# Designing a minibinder against a Piroplasmida autophagy-related protein

A phenylalanine on a loop is the landmark of this site on the target, an autophagy-related protein from Piroplasmida. The site also offers a strand edge, hydrophobic side chains on neighboring helices, and several lysines and arginines. The starting design is a 65-residue minibinder. All structures and outcomes here reflect a computer model's reading of the interface, and none comes from an experiment.

Target sequence: MVVNLDEELDDILAERKNEVSRLRSKFRNRIPVICIPSHNNPFKIERSKFLVPVNMMYGEFKYLLQKHLNCQLMDDPHYYGKNSTVYLYVNNKIPKMSTLLGDLFRKHKSEDGILYMVYSSENTLG

Starting binder sequence: GEEIIVESDGDNYIVRLYDEDDKELASEKVSKKDKIAALTVDNYVVFIFIEKIKKGKYPVWKLNL

Folding the sequences together gives this model.
């Protein structure tokens, strides 16, 4: 039923907006970031939702995300012995290392109030 | 906003995160060699920059290296 699908999508968006509103009221100087894998990515970051300070630089976040992934990969027998450099995209581009996350959020946040980033194990999105 | 308390525990810090009503949202033990703590609140990872313990409360700082 096409009508029911539209209603469900509207409900999902509203729930995400409510979640974001609650988070932002608790963490006034942070923004929500969700990192999603590129379609060719062979692995998933287990905890890929973050609350980051508005004044954190993109490069600092990328470094932390890389450390977060490395710890995960060392503990997973499926990926034993593998290290994978993370390439992290915002709006299909790799931002400069000194770009503030607050600026990326203001320019590129989605309708639901979240800044989405795409991560890849390759230096291309495809 | 949020309130952050960092306590020393041997070779580690114990980092505690509180809301405005002094309710603890999360806590984590981190090595004193680390400059950043990662806590989880409502399935979101909250990164906290650890400054010198002398100050004890607030804030989340940008990492200066």
């Amino acid at each position: 039923m096409v009508v029911n699908l539209d209603e469900e999508l509207d409900d999902i968006l509203a729930e995400r907006k409510n979640e974001v509103s609650r988070l932002r009221s608790k963490f006034r100087n942070r923004i929500p970031v969700i990192c999603i894998p590129s379609h060719n990515n062979p692995f998933k970051i287990e905890r890929s939702k973050f609350l980051v300070p508005v004044n954190m630089m993109y490069g600092e976040f990328k470094y932390l995300l890389q450390k977060h992934l490395n710890c995960q990969l060392m503990d997973d027998p499926h990926y034993y012995g593998k290290n994978s450099t993370v390439y992290l995209y915002v709006n299909n581009k790799i931002p400069k290392m000194s770009t503030l996350l607050g600026d990326l959020f203001r320019k590129h946040k989605s309708e639901d109030g979240i800044l989405y980033m795409v991560y890849s194990s390759e230096n291309t999105l495809g | 906003g949020e309130e952050i308390i960092v306590e020393s525990d041997g070779d580690n810090y114990i980092v505690r995160l509180y809301d405005e009503d002094d309710k603890e949202l999360a806590s984590e033990k981190v090595s004193k060699k680390d400059k950043i703590a990662a806590l989880t609140v409502d399935n979101y990872v909250v990164f906290i920059f650890i400054e010198k313990i002398k100050k004890g409360k607030y804030p989340v700082w940008k990492l200066n290296l």

Each mutation is made in the best binder so far, called the incumbent, which is at first the starting design.

## The pairing strand and its neighbors

Q: Binder L63, on strand 6, has no lasting contact with the target. What does L63M do?

A: Predicted affinity is about unchanged, and the incumbent stays. M63 also lacks a lasting contact, so the target probably has little chance to distinguish these similar hydrophobic side chains.

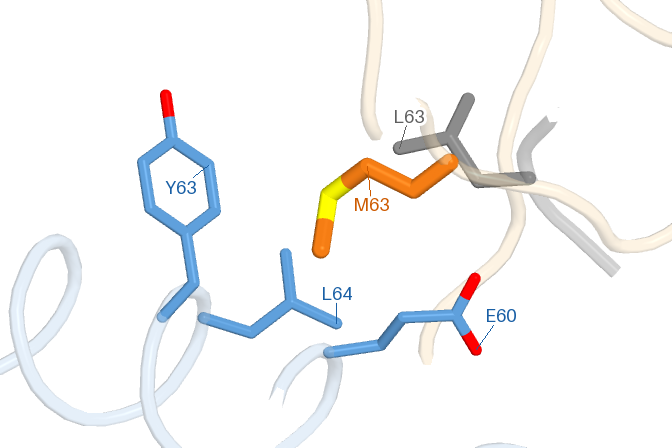
L63M is shown with the old side chain in gray, the new one in orange, and target E60, Y63 and L64 in blue. In every panel, a dashed line is a polar contact in that particular model; the discussion ignores those that don't recur across predictions.

Q: Binder V41, on strand 4, rests against the target's loop phenylalanine, F27. How does V41T fare?

A: This design is expected to be a much weaker binder and is dropped. It cannot be placed reliably on the target. Threonine has nearly the shape of valine, so the likely cost is a polar hydroxyl where the ring prefers a methyl group.

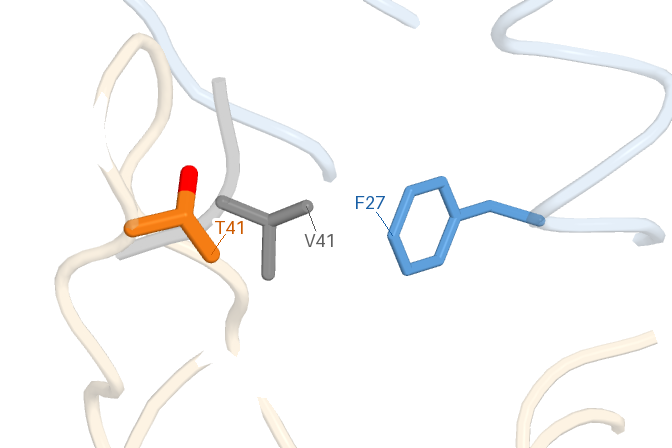
V41T is shown beside target F27.

Q: Binder Y44 lies on strand 5, which pairs with the target's strand edge. It nestles among target E19, L23, P32, K49, F50 and L51 and hydrogen-bonds to E19. What follows from Y44V?

A: Predicted affinity falls, so tyrosine stays. The new contacts are uncertain, but valine is presumably too short to fill this pocket, and it has no hydroxyl to offer the glutamate.

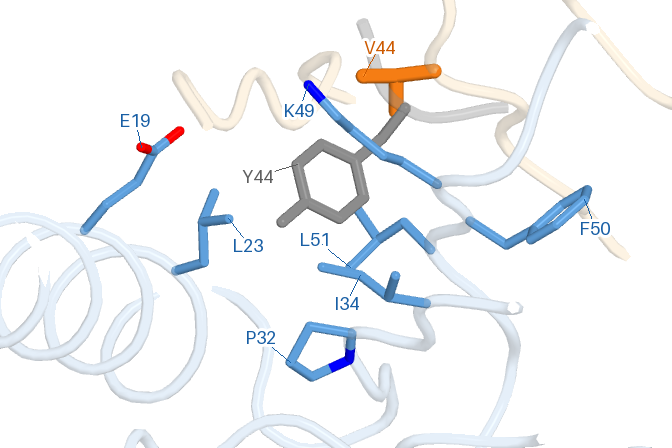
Y44V is shown among target E19, L23, P32, I34, K49, F50 and L51.

Q: Binder K62, on strand 6, makes no consistent contact with the target. What is the effect of K62R?

A: The mutation is computed to be strongly unfavorable and is discarded. No dependable arrangement of the complex emerges. The positive charge is conserved, and the contacts do not explain the loss.

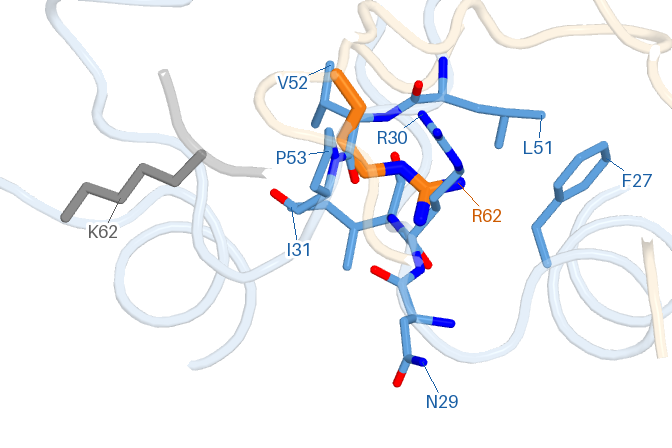
K62R is overlaid on the earlier pose, near target F27, R30, L51 and P53.

Q: Binder V45, on strand 5, forms backbone hydrogen bonds with target K49 and L51 and touches target R47 and F50. What happens with V45M?

A: The design is expected to be a weaker binder, and the incumbent stands. Its placement is unresolved. Valine branches close to the backbone and favors strands, so a long, flexible methionine may support the pairing less well.

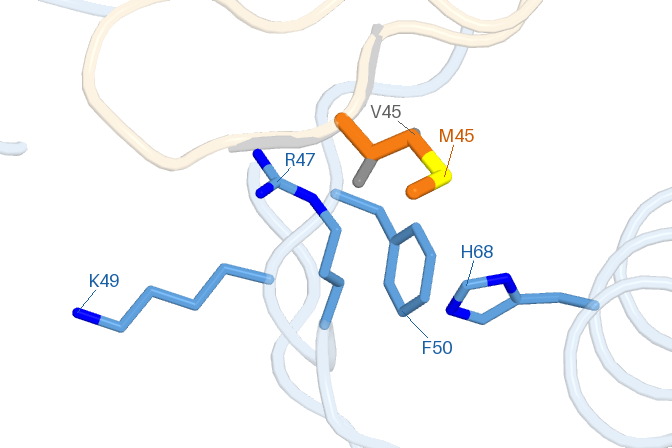
V45M appears with target R47, K49, F50 and H68.

Q: Binder V60, on strand 6, does not regularly meet the target. Does V60I change anything?

A: It is computed to be roughly neutral and is not adopted. I60 has no regular partner either, so its extra carbon probably adds nothing to the interface.

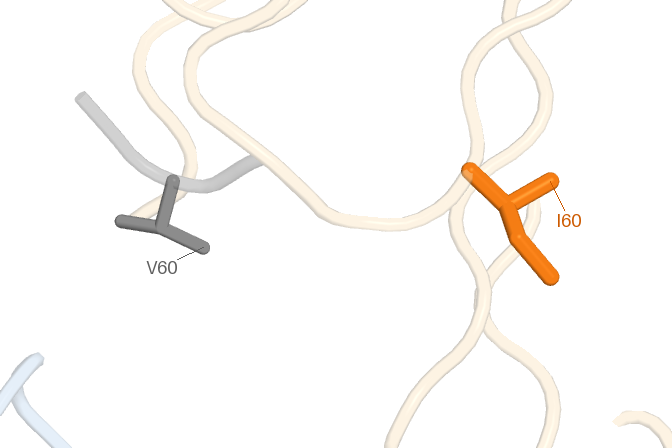
V60I is shown with the old binder overlaid on the new pose and no target residue close enough to draw.

## The phenylalanine loop and the tyrosine pocket

Q: Binder E2, in a loop, lies against target F27 and R30 and forms a salt bridge with that arginine. What does E2R do?

A: Predicted affinity falls, and glutamate is retained. The modelled complex is too uncertain to yield contacts. Reversing the charge plausibly turns attraction to target R30 into repulsion.

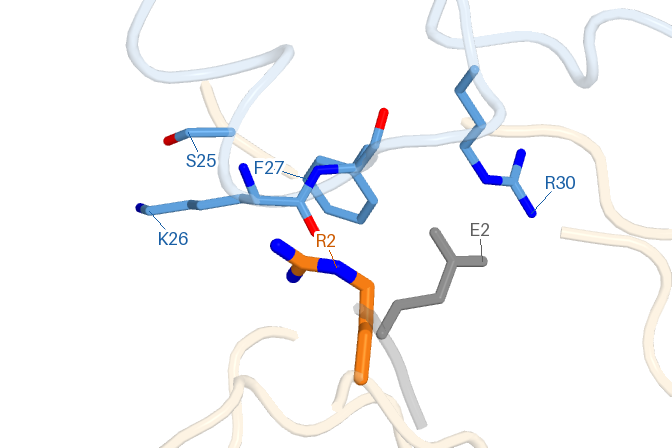
E2R is overlaid on the earlier pose beside target S25, K26, F27 and R30.

Q: Binder Y44 hydrogen-bonds to target E19 in the pocket lined by target L23, P32, K49, F50 and L51. How does Y44Q compare with the incumbent?

A: It is expected to be a far weaker binder and is set aside. Its position on the target is unclear. Glutamine can form hydrogen bonds and valine is hydrophobic, yet neither replaces tyrosine, which suggests that the pocket needs the reach and broad face of the ring.

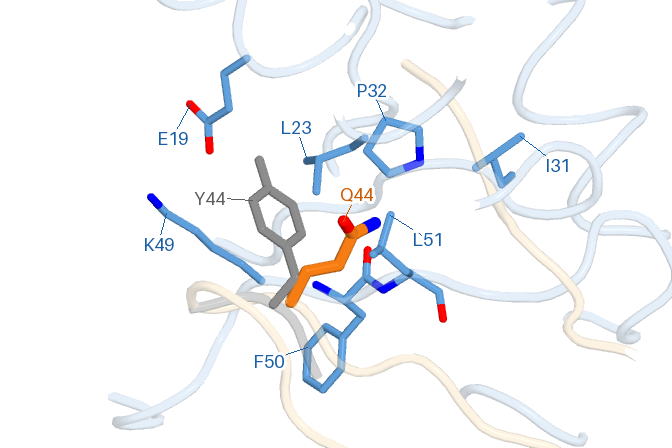
Y44Q is overlaid on the earlier pose among target E19, L23, P32, K49, F50 and L51.

## The rim of the interface

Q: Binder F49, on strand 5, leans on target M56 and L64. What comes of F49H?

A: Predicted affinity holds about level, and the incumbent remains. H49 only grazes target M56 and E60. Since a smaller, more polar ring does about as well, the phenylalanine's hydrophobic contacts probably bring little net benefit.

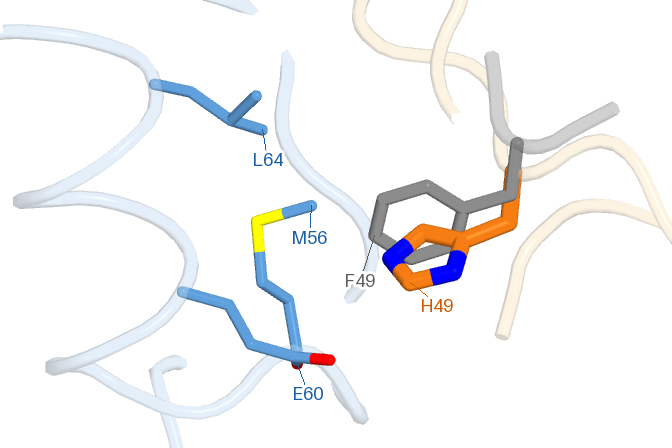
F49H is shown with target M56, E60 and L64.

Q: Binder V60 has no persistent partner on the target. What happens to this strand 6 position with V60W?

A: The mutation is computed to be about neutral, so valine stays. W60 just brushes target R30. As with isoleucine, the added bulk seems too peripheral to matter.

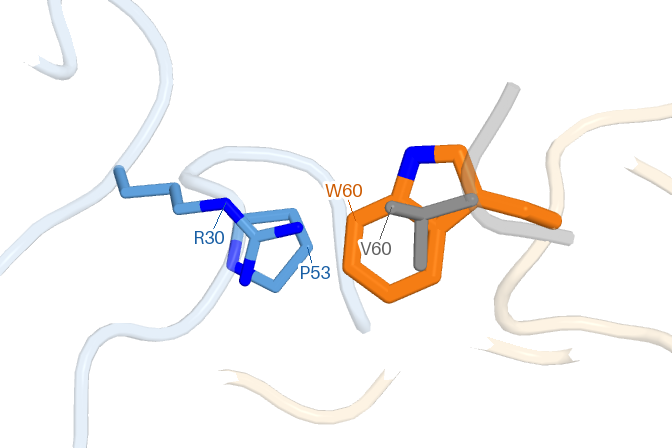
V60W is shown near target R30 and P53, with the old binder overlaid on the new pose.

Q: Binder F49 still contacts target M56 and L64. How does F49D fare?

A: Predicted affinity rises, and this design becomes the incumbent. D49 makes no lasting target contact, and binder V46 loses its contact with target R30, so the contacts do not account for the gain. Together with F49H, the result suggests that this position does not need a hydrophobic ring. A distant attraction to the site's basic residues is possible, but only a guess.

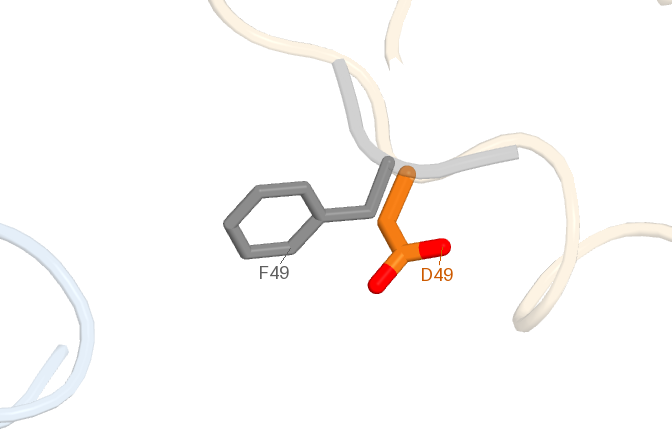
F49D is shown with the old binder overlaid on the new pose and no target residue within drawing range.

Q: Binder E20, in a loop, forms a salt bridge with target R28 in the starting design but only skims it in the incumbent. What does E20D do?

A: Predicted affinity falls steeply, and the mutation is rejected. The binder has no trustworthy placement. Aspartate keeps the charge with less reach, but so faint a contact hardly explains so large a loss.

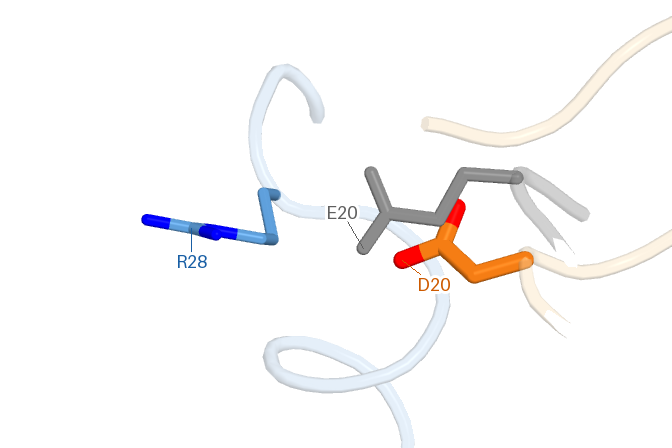
E20D is overlaid on the earlier pose next to target R28.

## The central strands and the target's helix face

Q: Binder V45 sits against target R47 and F50 while its backbone pairs with target K49 and L51. What is the effect of V45W?

A: It is computed to be unfavorable and is not carried forward. W45 preserves those contacts and also reaches target H68, but binder T40 loses its hydrogen bond to target R47. As with methionine, a larger side chain seems to suit this spot less well than compact valine.

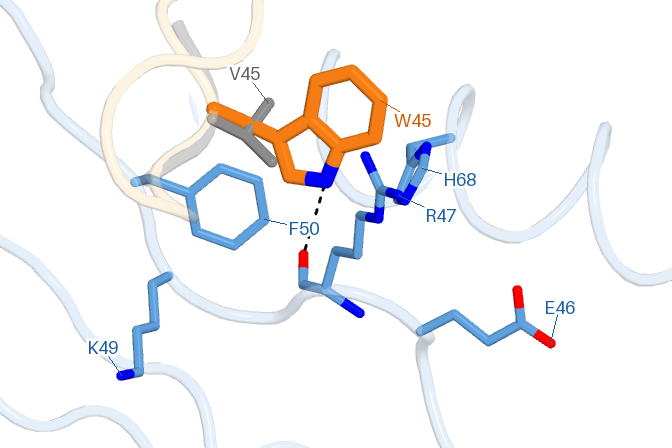
V45W is shown with target E46, R47, K49, F50 and H68.

Q: Binder I36, on strand 4, meets L64 and K67 on a target helix. What follows from I36T?

A: The design is expected to bind about as well as the incumbent, which stays. T36 keeps the contact with target L64 and gives up target K67, suggesting that touching the lysine is worth little.

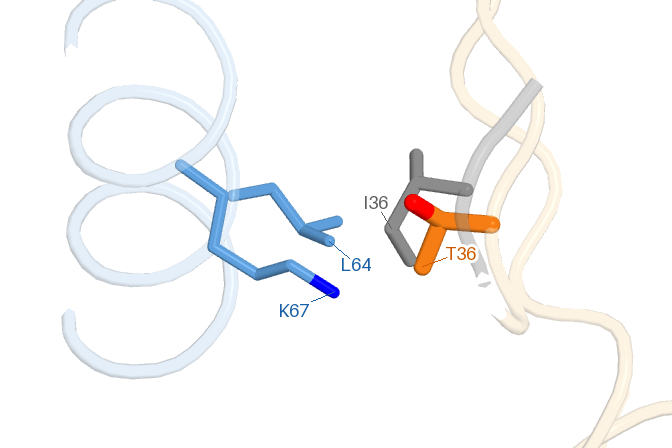
I36T appears beside target L64 and K67.

Q: Binder V46, on strand 5, touches only target L51 in the incumbent. How does V46I fare?

A: This design is expected to be a stronger binder, making V46I/F49D the incumbent. I46 reaches target F27 and R30 as well as L51. Elsewhere, the backbone of binder A38 gains a hydrogen bond to target R47 and binder F47 picks up target L65, while binder L17 leaves target F27. Isoleucine likely fills spare room while keeping the branching that suits a strand.

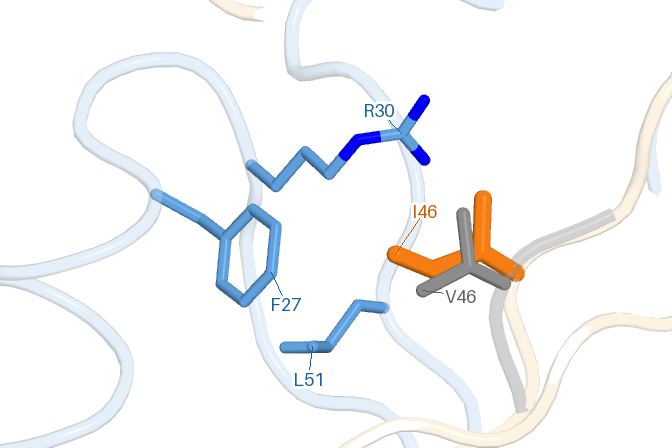
V46I is shown with target F27, R30 and L51.

Q: Binder F47, on strand 5, is surrounded by target F50, F61, L64, L65 and H68. What does F47L do?

A: Predicted affinity falls, so phenylalanine is kept. The binder shifts, and L47 trades target L65 and H68 for V52 and M56, adding backbone hydrogen bonds with target R30 and L51. Binder V41 loses target F27, binder A38 loses its bond to target R47, and binder D49 comes near the like-charged target E60. The larger ring probably holds the binder in a better orientation, which the new contacts do not make up for.

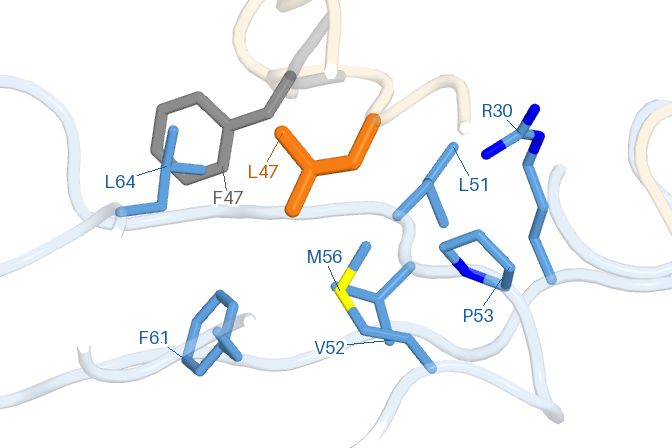
F47L is shown among target R30, L51, V52, M56, F61 and L64.

## Around the target's arginines

Q: Binder E2 touches target R30 and forms a salt bridge with it. What happens with E2W?

A: The mutation is computed to be highly unfavorable, and the incumbent stands. No clear binding arrangement is found. Tryptophan can stack against arginine, but both E2W and E2R remove the negative charge, pointing to the salt bridge as the likely value of this position.

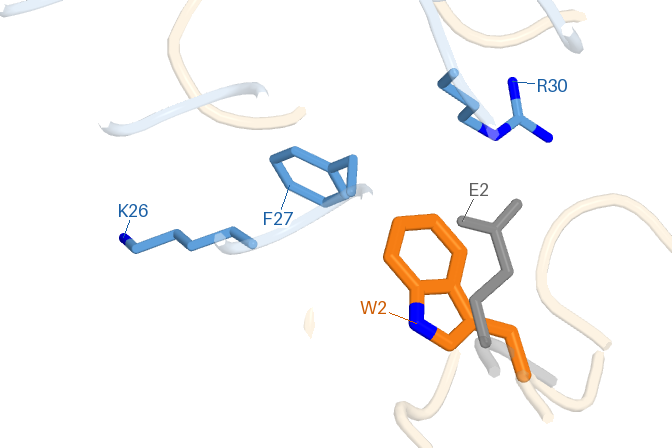
E2W is shown near target K26, F27 and R30.

Q: Binder A38, on strand 4, hydrogen-bonds through its backbone to target R47. What is the effect of A38E?

A: Predicted affinity rises, and A38E/V46I/F49D takes over as incumbent. In place of the backbone bond, E38 forms a salt bridge with target R47, and it touches and hydrogen-bonds to target H68. Binder L17 regains target F27, while binder I46 and F47 lose target R30 and L65, respectively. The longer, acidic side chain probably helps by engaging polar partners that a methyl group cannot.

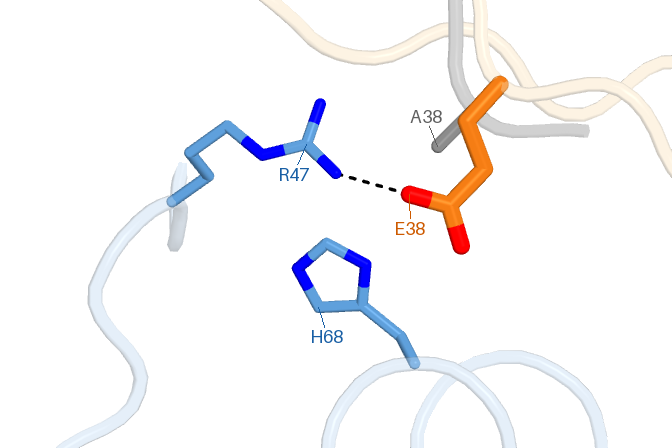
A38E is shown with target R47 and H68.

Q: With binder E38 in place, binder V45 still touches target R47 and F50 and pairs with target K49 and L51. How does V45W fare in this setting?

A: The design is expected to be a much weaker binder, and valine stays. W45 retains valine's contacts but this time does not reach target H68. It may crowd the region that binder E38 now uses, although the contacts do not explain the size of the loss.

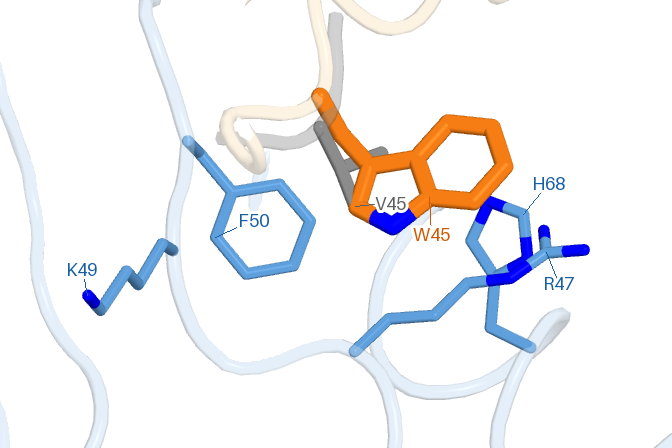
V45W appears with target R47, K49, F50 and H68.

## The whole interface

The best design overall is A38E/V46I/F49D. It is expected to be a far stronger binder than the starting design, and its interface is modelled with confidence.

Final binder sequence: GEEIIVESDGDNYIVRLYDEDDKELASEKVSKKDKIAELTVDNYVIFIDIEKIKKGKYPVWKLNL

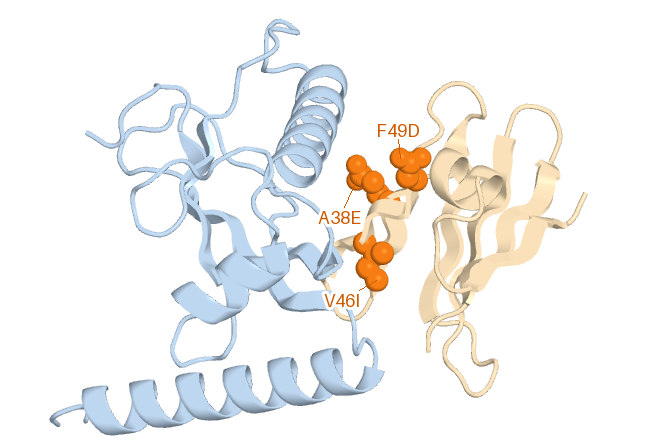
The final complex shows the target in pale blue, the binder in pale orange, and the A38E/V46I/F49D side chains as orange spheres.

The predictions favor a binder strand that pairs with the backbone of target K49 and L51 and carries closely fitted side chains. They prefer tyrosine at binder position 44 for the pocket by target E19, compact valine at 45, isoleucine at 46 against target F27 and L51, and phenylalanine at 47 against target F50, L64 and H68. Target F27 appears to want nonpolar neighbors, supplied also by binder L17, L25 and V41.

Around this core, the models favor complementary charges: binder E2 for target R30, and binder E38 for target R47 and H68. Salt bridges also join binder D42 to target K26 and binder K52 to target E60, though no mutation tests them. Aspartate is preferred at binder position 49 without a direct partner, while the mutations tried at 36, 60 and 63 make little difference.

The predictions argue against removing the binder's rings at 44 or 47, enlarging 45, making 41 polar, or giving up the acid at 2. They also disfavor K62R and E20D, so even a conservative mutation at a position with little or no target contact should not be assumed harmless.